# Editing an antibody Fv against a Chloroflexota tail assembly chaperone

The target was a tail assembly chaperone from Chloroflexota.

Target sequence: MPKAPIELTLYDDADEPIIKLSRVTVPWGILKKAVRLSKTLTQKPEDISDEQIDELTDLVVMIFGEEKVTRDDLEKRADVNDMINVIQSIVSRGRGLVPNAPPAAGK

Starting Fv, numbered sequentially along each chain: VH: QVQLQESGPGLVKPSETLSLTCTVSGFSNEYFDINWIRQPPGKGLEWIGIITYQGLRAYNSAVKSRVTISKDTSKNQFSLKLSSVTAADTAVYYCAREAPDPEAENYGFYWGQGTLVTVSS VL: DIQMTQSPSSLSASVGDRVTITCRASQSVYDELNWYQQKPGKAPKLLIYYANRLESGVPSRFSGSGSGTDFTFTISSLQPEDIATYYCQQTRIFPYTFGQGTKLEIK

Predicted structure:
Amino acid sequence: MPKAPIELTLYDDADEPIIKLSRVTVPWGILKKAVRLSKTLTQKPEDISDEQIDELTDLVVMIFGEEKVTRDDLEKRADVNDMINVIQSIVSRGRGLVPNAPPAAGK
Amino acid sequence: QVQLQESGPGLVKPSETLSLTCTVSGFSNEYFDINWIRQPPGKGLEWIGIITYQGLRAYNSAVKSRVTISKDTSKNQFSLKLSSVTAADTAVYYCAREAPDPEAENYGFYWGQGTLVTVSS
Amino acid sequence: DIQMTQSPSSLSASVGDRVTITCRASQSVYDELNWYQQKPGKAPKLLIYYANRLESGVPSRFSGSGSGTDFTFTISSLQPEDIATYYCQQTRIFPYTFGQGTKLEIK
């Protein structure tokens, strides 16, 4: 079964899309961090602390790979709502990846 | 096997709109992006634009003011419209499927066979 | 826009020769570089993706190397059916851009 990719768009100073990031395979270690961040990031955007933003940024670099994107790229070129959506996509994916999750049975 | 087929009129009059359809079939993965690329006869390749799986559109600045790429959500069909054409728009037009993840197998482009569009009075 | 400069623009070689084509990007495209073969009247055919990965069904005499801005495409032993124009393409930054092409002929 193919999986929907985790995607993120980067924009230039004129808000034009310039870079498309995509990842199908999510490392297991990222899931634990994504679950923790998703609980704190369900708040209003104005309530998100600088520390949470830094942690989110680092996690997104881990998701797409340091060889594909830098912290500076994300800080300058990513939309904040898109960054949060990356985390929530991973959490949704993780429910299907947990080893003891029941398989889709007889539905 | 994934197959892409471009279709549309081969002759378009100056100042009118060039309109092409790309039909994609035989794929096992619905998560793909469609690129449009053109090649004037005897010349190099020029990227026109992309529509991603999620509906993001990006266009080459050289044609951005005249181009629209769209997707028919009820079918695996994609369209290219280029308005106000001139002889400079005469080219073979290709659609190409791009894989969603650089680390997945079949990254890169799977091209249709192309269709020649001539802009002439 | 990222300019892709291919060298040489044309090349004449004998069957059995080692052929090398280079591609230089005006800024880093990481490893997001493809090599294509195009024969007259045909669509481009992908040979190498991700700078150095051989596409399925492509003969092993074709290879690619490099990262960042400098890339090399090699045919280890030229065959008669390799007469074509070869293109590099970066897929890192919109607009995706191609080298101007290298026309390869057999002496």
């Amino acid at each position: 079964m193919p999986k929907a990719p985790i995607e993120l768009t980067l924009y230039d100073d004129a808000d034009e899309p310039i870079i498309k990031l995509s990842r199908v395979t999510v490392p297991w270690g990222i899931l634990k961090k994504a679950v923790r961040l998703s609980k704190t990031l369900t708040q209003k955007p104005e309530d998100i602390s600088d520390e949470q933003i830094d942690e989110l940024t680092d996690l997104v670099v881990m998701i797409f790979g340091e060889e594909k994107v830098t912290r500076d790229d994300l800080e300058k070129r990513a939309d904040v709502n898109d960054m949060i959506n990356v985390i929530q996509s991973i959490v949704s994916r993780g429910r299907g990846l947990v080893p003891n999750a029941p398989p889709a049975a007889g539905k | 096997q994934v197959q892409l087929q471009e279709s549309g009129p081969g002759l378009v009059k100056p100042s009118e709109t060039l309109s092409l359809t790309c039909t994609v079939s035989g794929f096992s993965n619905e998560y793909f992006d469609i690129n449009w690329i053109r090649q004037p006869p005897g010349k190099g390749l020029e990227w026109i634009g992309i529509i991603t799986y999620q509906g993001l559109r990006a266009y080459n600045s050289a044609v951005k003011s005249r181009v629209t790429i769209s997707k028919d959500t009820s079918k695996n069909q994609f369209s290219l419209k280029l308005s106000s054409v001139t002889a400079a728009d005469t080219a073979v037009y290709y659609c190409a499927r791009e894989a969603p993840d650089p680390e997945a197998e079949n990254y890169g482009f799977y091209w249709g066979q192309g269709t020649l569009v001539t802009v002439s009075s | 826009d990222i300019q892709m400069t291919q060298s040489p623009s044309s090349l004449s070689a004998s069957v059995g020769d080692r052929v090398t084509i280079t591609c230089r990007a005006s800024q880093s495209v990481y490893d997001e570089l493809n090599w294509y073969q195009q024969k007259p009247g045909k669509a481009p055919k992908l040979l190498i993706y991700y700078a150095n990965r051989l596409e399925s069904g492509v003969p092993s005499r074709f290879s690619g190397s490099g990262s960042g801005t400098d890339f090399t495409f090699t045919i280890s032993s030229l065959q008669p059916e390799d007469i074509a124009t070869y293109y590099c393409q970066q897929t890192r930054i919109f607009p995706y851009t191609f080298g101007q092409g290298t026309k390869l002929e057999i002496k």

Every structure and effect reported here came from a computed prediction of the interface, not from measurement.

## Mutant 1

Heavy-chain N29Y (CDR-H1) and Q54H (CDR-H2) were together computed to be neutral, so the starting design remained the baseline. Y29 kept the contact with target P2 and added packing on target K3 and a hydrogen bond to its backbone. H54 added a hydrogen bond to target E7, which the glutamine had only packed against. These extra contacts brought no predicted gain.

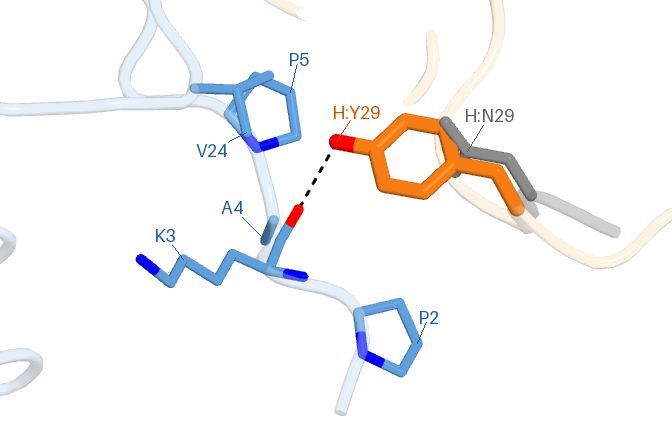
Heavy-chain N29Y near target P2 to P5, with the old side chain gray, the new one orange and target residues blue. These views use one predicted model apiece and draw its polar contacts as dashes; the text goes by what most predictions agree on, which may be fewer bonds.

## Mutant 2

The calculation was indifferent to heavy-chain E103G and N106E, both in CDR-H3, and neither was kept. Neither original residue had a stable target contact. Afterward, G103 only grazed target V24 and E106 remained unengaged, so little changed at the interface.

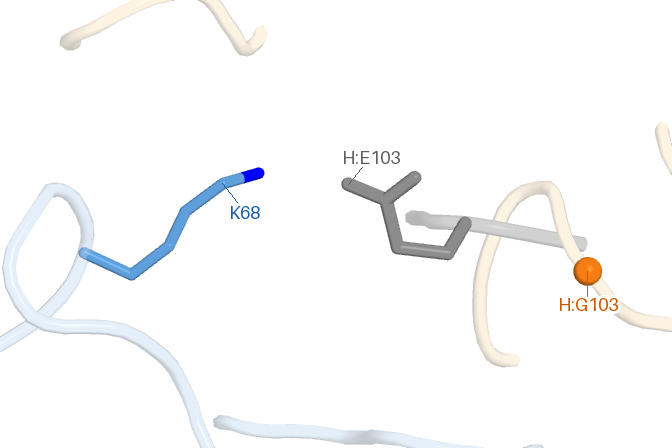
Heavy-chain E103G, shown with target K68.

## Mutant 3

Heavy-chain Y31R (CDR-H1) with R57M (CDR-H2) was disfavored by the calculation and dropped. Y31 had lain across the target's N-terminal P2, K3, A4 and P5, whereas arginine packed against A4 alone. Heavy-chain position 57 only brushed target P17 with either side chain. The likelier cause was loss of the aromatic ring, whose flat face suits a proline-rich surface.

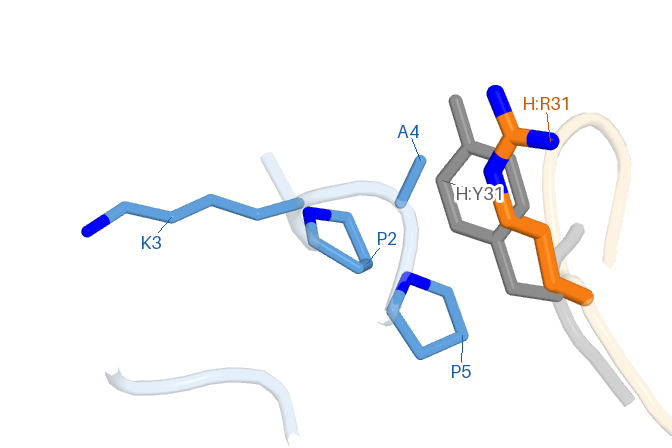
Heavy-chain Y31R beside target P2, K3, A4 and P5.

## Mutant 4

Combining heavy-chain Y31D with light-chain Y30R (CDR-L1) was expected to hurt, and the baseline stood. Of the target's N-terminal stretch, the short aspartate reached only P5. Light-chain R30 still lay against target K68 but exchanged packing on target E67 for a hydrogen bond to its backbone. The result fitted a need for the heavy-chain tyrosine, although either edit could have contributed.

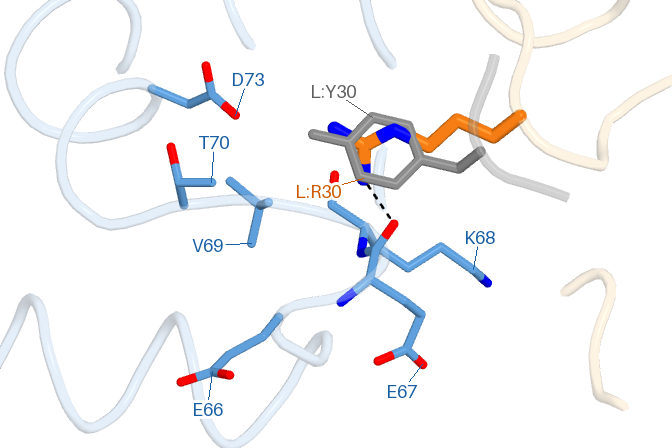
Light-chain Y30R beside the target segment around E67 and K68.

## Mutant 5

Heavy-chain P100M (CDR-H3) with light-chain F94S (CDR-L3) was computed to be strongly unfavorable and was discarded. P100 had rested on target P5 and made a backbone hydrogen bond to target S22. F94 had covered target P17, I18 and K20, with a main-chain hydrogen bond to I18. The mutant could not be placed reliably on the target, so its contacts were unknown. Losing either ring may have removed an anchor.

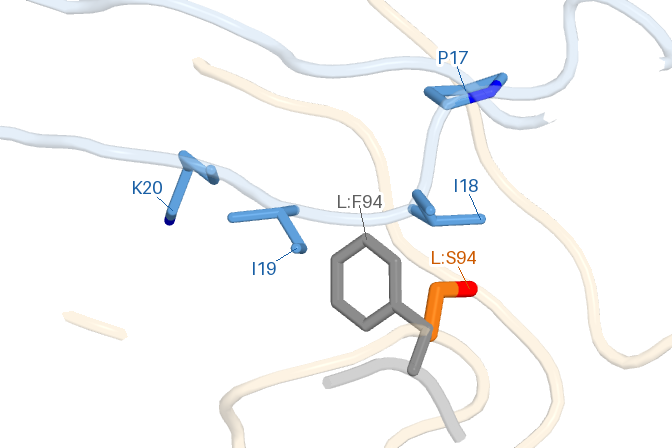
Light-chain F94S with target P17, I18, I19 and K20.

## Mutant 6

Heavy-chain N29D, Y53W and D101N, one in each CDR, were favored by the calculation and became the new baseline. Y53 had made no lasting contact, but the larger W53 packed against target P5 and E7 and hydrogen-bonded to E7. D29 stayed on target P2. N101 still lay against target V24 but lost the hydrogen bond to its backbone and the contact with target R23.

Elsewhere, heavy-chain T52 met target K20, heavy-chain E103 formed a salt bridge with target R23, and heavy-chain D33 no longer sat near the like-charged target E7. Tryptophan, with a broad ring and a hydrogen-bond donor, plausibly suited its site, but no edit was tested alone.

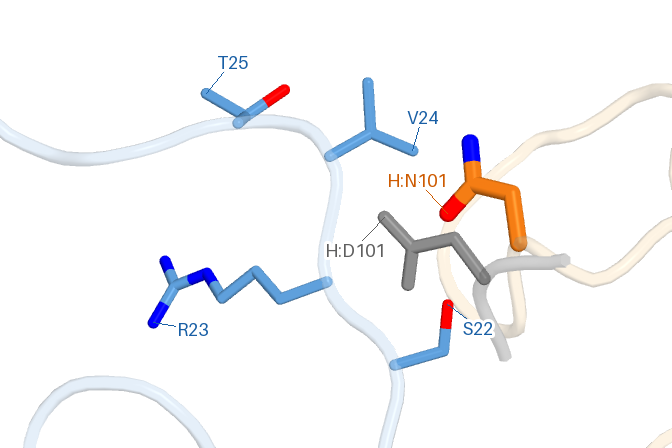
Heavy-chain D101N beside target S22, R23, V24 and T25.

## Mutant 7

Heavy-chain Y31T with light-chain Y30E was computed to be unfavorable against the new baseline and was not kept. Threonine held target A4 and P5 but lost P2 and K3. The light-chain glutamate only skimmed target E67 and K68, where tyrosine had packed, perhaps because E67 repelled it. Either loss of packing could explain the result.

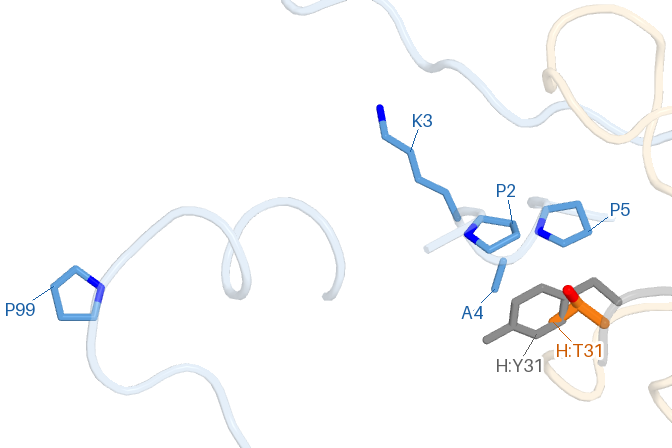
Heavy-chain Y31T with target P2 to P5.

## Mutant 8

The calculation disfavored heavy-chain W53Y with P100E, leaving the baseline unchanged. The restored tyrosine still covered target P5 and E7, but hydrogen-bonded to the P5 backbone instead of E7. E100 lost the proline's packing on target P5 and its backbone hydrogen bond to target S22. Heavy-chain D33 again lay near target E7, and the salt bridge to target R23 disappeared. The two edits' shares could not be separated.

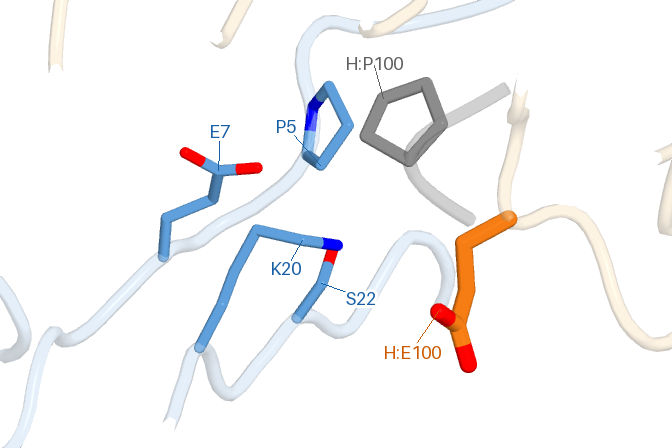
Heavy-chain P100E among target P5, E7, K20 and S22.

## Mutant 9

Heavy-chain S28I (CDR-H1) with light-chain R92S (CDR-L3) was expected to hurt and was set aside. R92 had packed against target I19 and hydrogen-bonded to the backbone of target K68, and the much shorter serine did neither. Because heavy-chain S28 had only a glancing contact with target P2 to lose, the light-chain edit was the likelier cause.

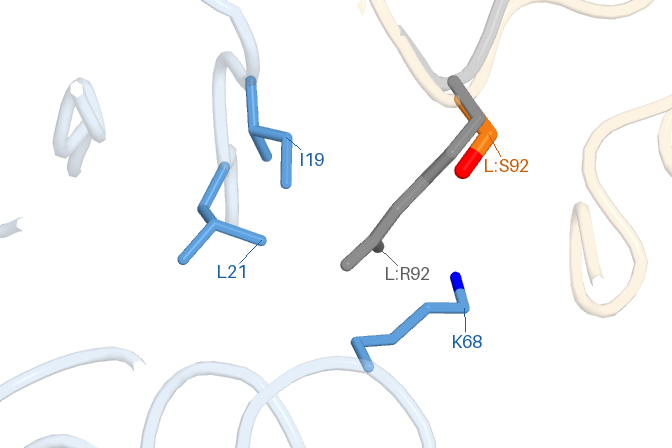
Light-chain R92S with target I19, L21 and K68.

## Mutant 10

Heavy-chain T52S (CDR-H2) and N101G, together with light-chain Y30W, were disfavored by the calculation and dropped. S52 preserved the contact with target K20, and W30 extended the tyrosine's footprint from target E67 and K68 to V69. G101, having no side chain, gave up target V24. That loss or a more flexible CDR-H3 may have been responsible, though the bulky tryptophan could also have carried a cost.

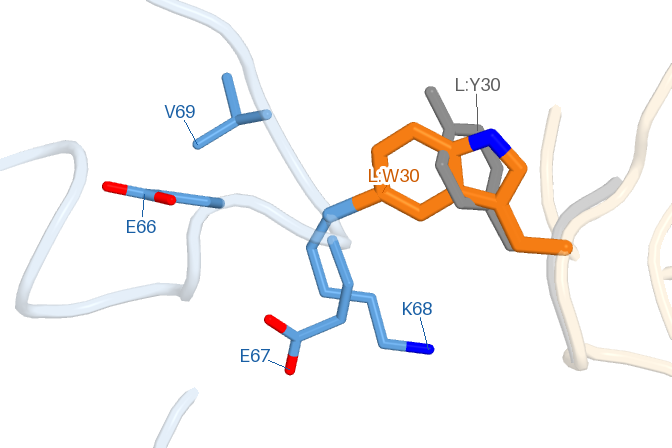
Light-chain Y30W beside target E66, E67, K68 and V69.

## Mutant 11

Heavy-chain S28G and D29G were expected neither to help nor to hurt, and the baseline was retained. Both positions lost touch with target P2, which D29 had packed against and S28 had merely brushed. As in mutant 1, contacts from this part of CDR-H1 seemed to matter little.

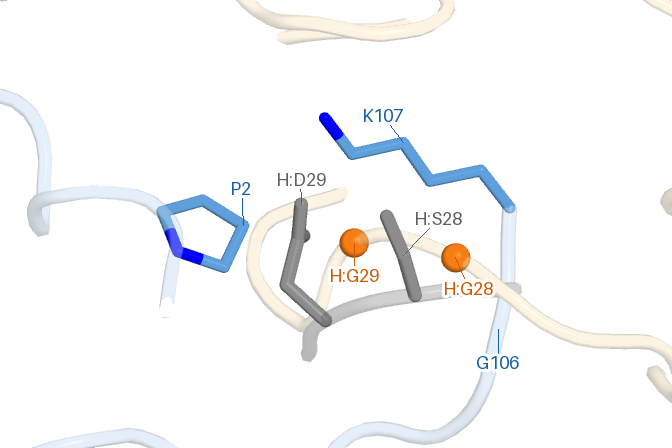
Heavy-chain D29G and S28G with target P2, G106 and K107.

## Mutant 12

Heavy-chain S28I with light-chain Y30Q and R92L was computed to be unfavorable and was rejected. I28 again made no stable contact, while Q30 lay against target K68 and hydrogen-bonded to the backbone of target E67. L92, like serine before it, lost both the packing on target I19 and the hydrogen bond to the K68 backbone. A nonpolar side chain alone apparently could not replace the arginine, although both mutants also shared S28I.

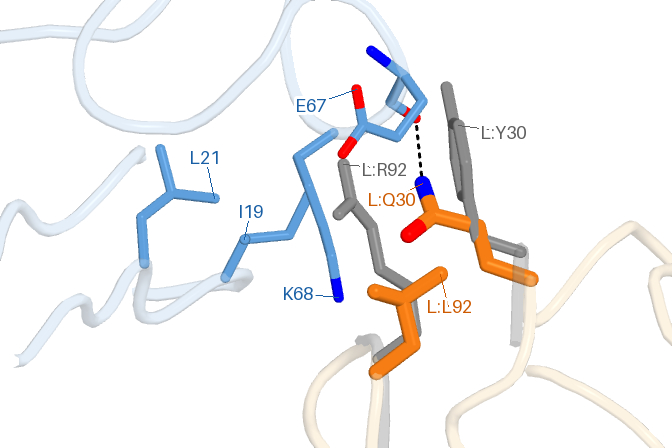
Light-chain R92L and Y30Q with target I19, L21, E67 and K68.

## Mutant 13

The calculation favored light-chain Y30V with I93A (CDR-L3), and both edits joined the baseline. Valine packed against target E67 and K68 as tyrosine had, so that contact did not require a ring. Alanine gave up most of the isoleucine's contact with target I19, and light-chain R92 also left I19 while keeping its hydrogen bond to the target K68 backbone. The contacts did not explain the gain.

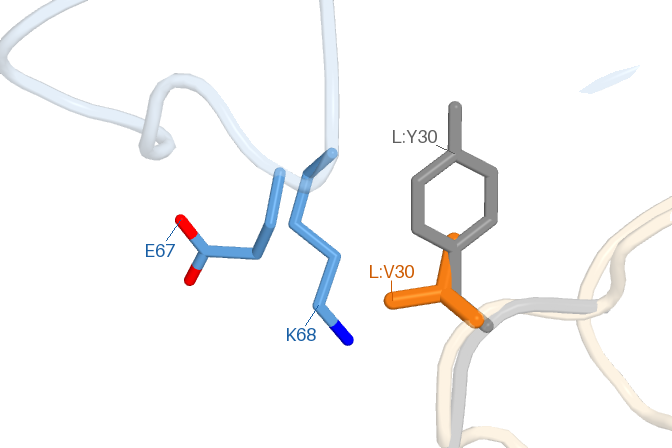
Light-chain Y30V beside target E67 and K68.

## Mutant 14

Heavy-chain E30D (CDR-H1) with light-chain D31N (CDR-L1) made no appreciable computed difference and was not carried forward. Heavy-chain position 30 had no stable contact in either form. Light-chain N31 lost the aspartate's salt bridge to target K68, suggesting that this charge pair was dispensable.

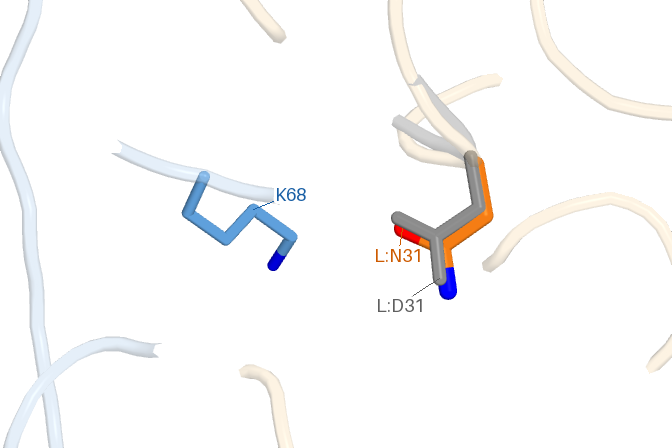
Light-chain D31N beside target K68.

## Mutant 15

Heavy-chain S28N with Y31D was expected to hurt, so the baseline held. Tyrosine had covered target K3, A4 and P5, whereas aspartate scarcely reached A4, and heavy-chain D29 also came away from target P2. N28 lost only a marginal contact with P2. Removal of the tyrosine was again the probable cause.

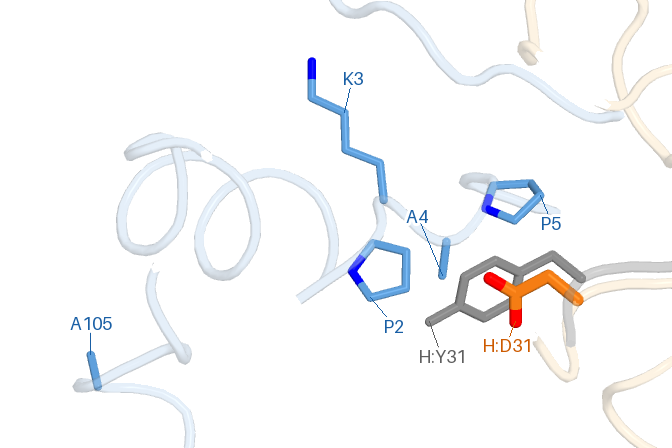
Heavy-chain Y31D with target P2 to P5.

## Mutant 16

Heavy-chain R57K with light-chain R92Y was computed to be neutral and was not adopted. K57 only grazed target P17, as arginine had. Y92 kept the hydrogen bond to the target K68 backbone and added packing on target I19 and K68. Set beside serine and leucine, this suggested that reaching that backbone mattered more than carrying a positive charge.

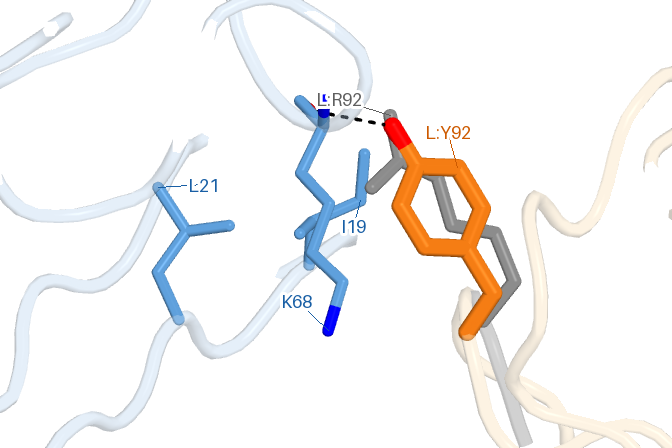
Light-chain R92Y with target I19, L21 and K68.

## Mutant 17

Heavy-chain D33W (CDR-H1) with light-chain F94V was strongly disfavored by the calculation and discarded. D33 had formed a salt bridge with target K20, and F94 had lain over the same lysine and target P17 and I18. No dependable arrangement of the complex emerged, so new contacts could not be assigned. Removing both the charge and the ring around K20 may have disrupted the center of the interface.

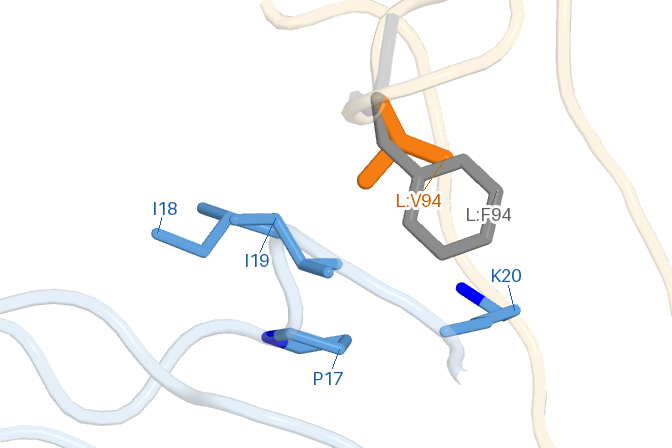
Light-chain F94V with target P17, I18, I19 and K20.

## The resulting design

Mutant 13 was the best design overall, carrying heavy-chain N29D, Y53W and D101N and light-chain Y30V and I93A. The calculation favored it over the starting design, and its interface was predicted with confidence.

Final sequence: VH: QVQLQESGPGLVKPSETLSLTCTVSGFSDEYFDINWIRQPPGKGLEWIGIITWQGLRAYNSAVKSRVTISKDTSKNQFSLKLSSVTAADTAVYYCAREAPNPEAENYGFYWGQGTLVTVSS VL: DIQMTQSPSSLSASVGDRVTITCRASQSVVDELNWYQQKPGKAPKLLIYYANRLESGVPSRFSGSGSGTDFTFTISSLQPEDIATYYCQQTRAFPYTFGQGTKLEIK

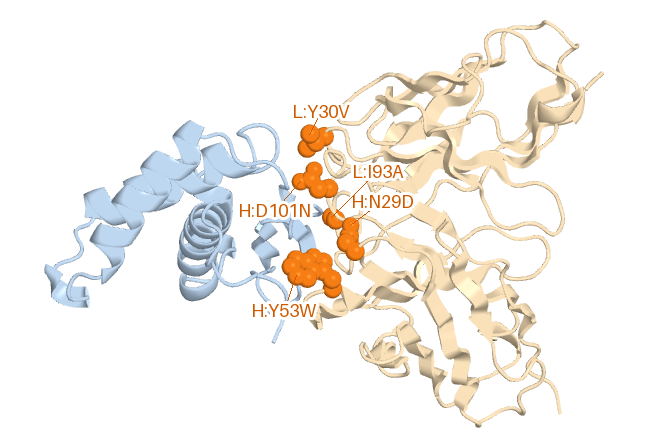
The final complex, with the target pale blue, the binder pale orange and side chains that differ from the start as orange spheres.

## What the predictions favor

The predictions favored rings against the target's N-terminal segment: heavy-chain Y31 over K3 to P5, heavy-chain P100 on P5, and heavy-chain W53 over A4, P5 and E7, with a hydrogen bond to E7. Along target P17 to K20, they favored aromatic light-chain F94, with acidic heavy-chain D33 paired to K20. At the target's E67–K68 loop, they favored a long hydrogen-bond donor at light-chain position 92, either arginine or tyrosine, and compact light-chain V30 in combination with A93. Because all edits came in groups, these assignments remained inferences.

The predictions argued most strongly against replacing light-chain F94 along with heavy-chain P100 or D33. They also disfavored mutants with charged or small polar residues at heavy-chain position 31, glutamate at 100, glycine at 101, or serine or leucine at light-chain position 92. Heavy-chain position 29 and light-chain position 31 tolerated lost contacts, and adding contacts did not by itself improve predicted binding.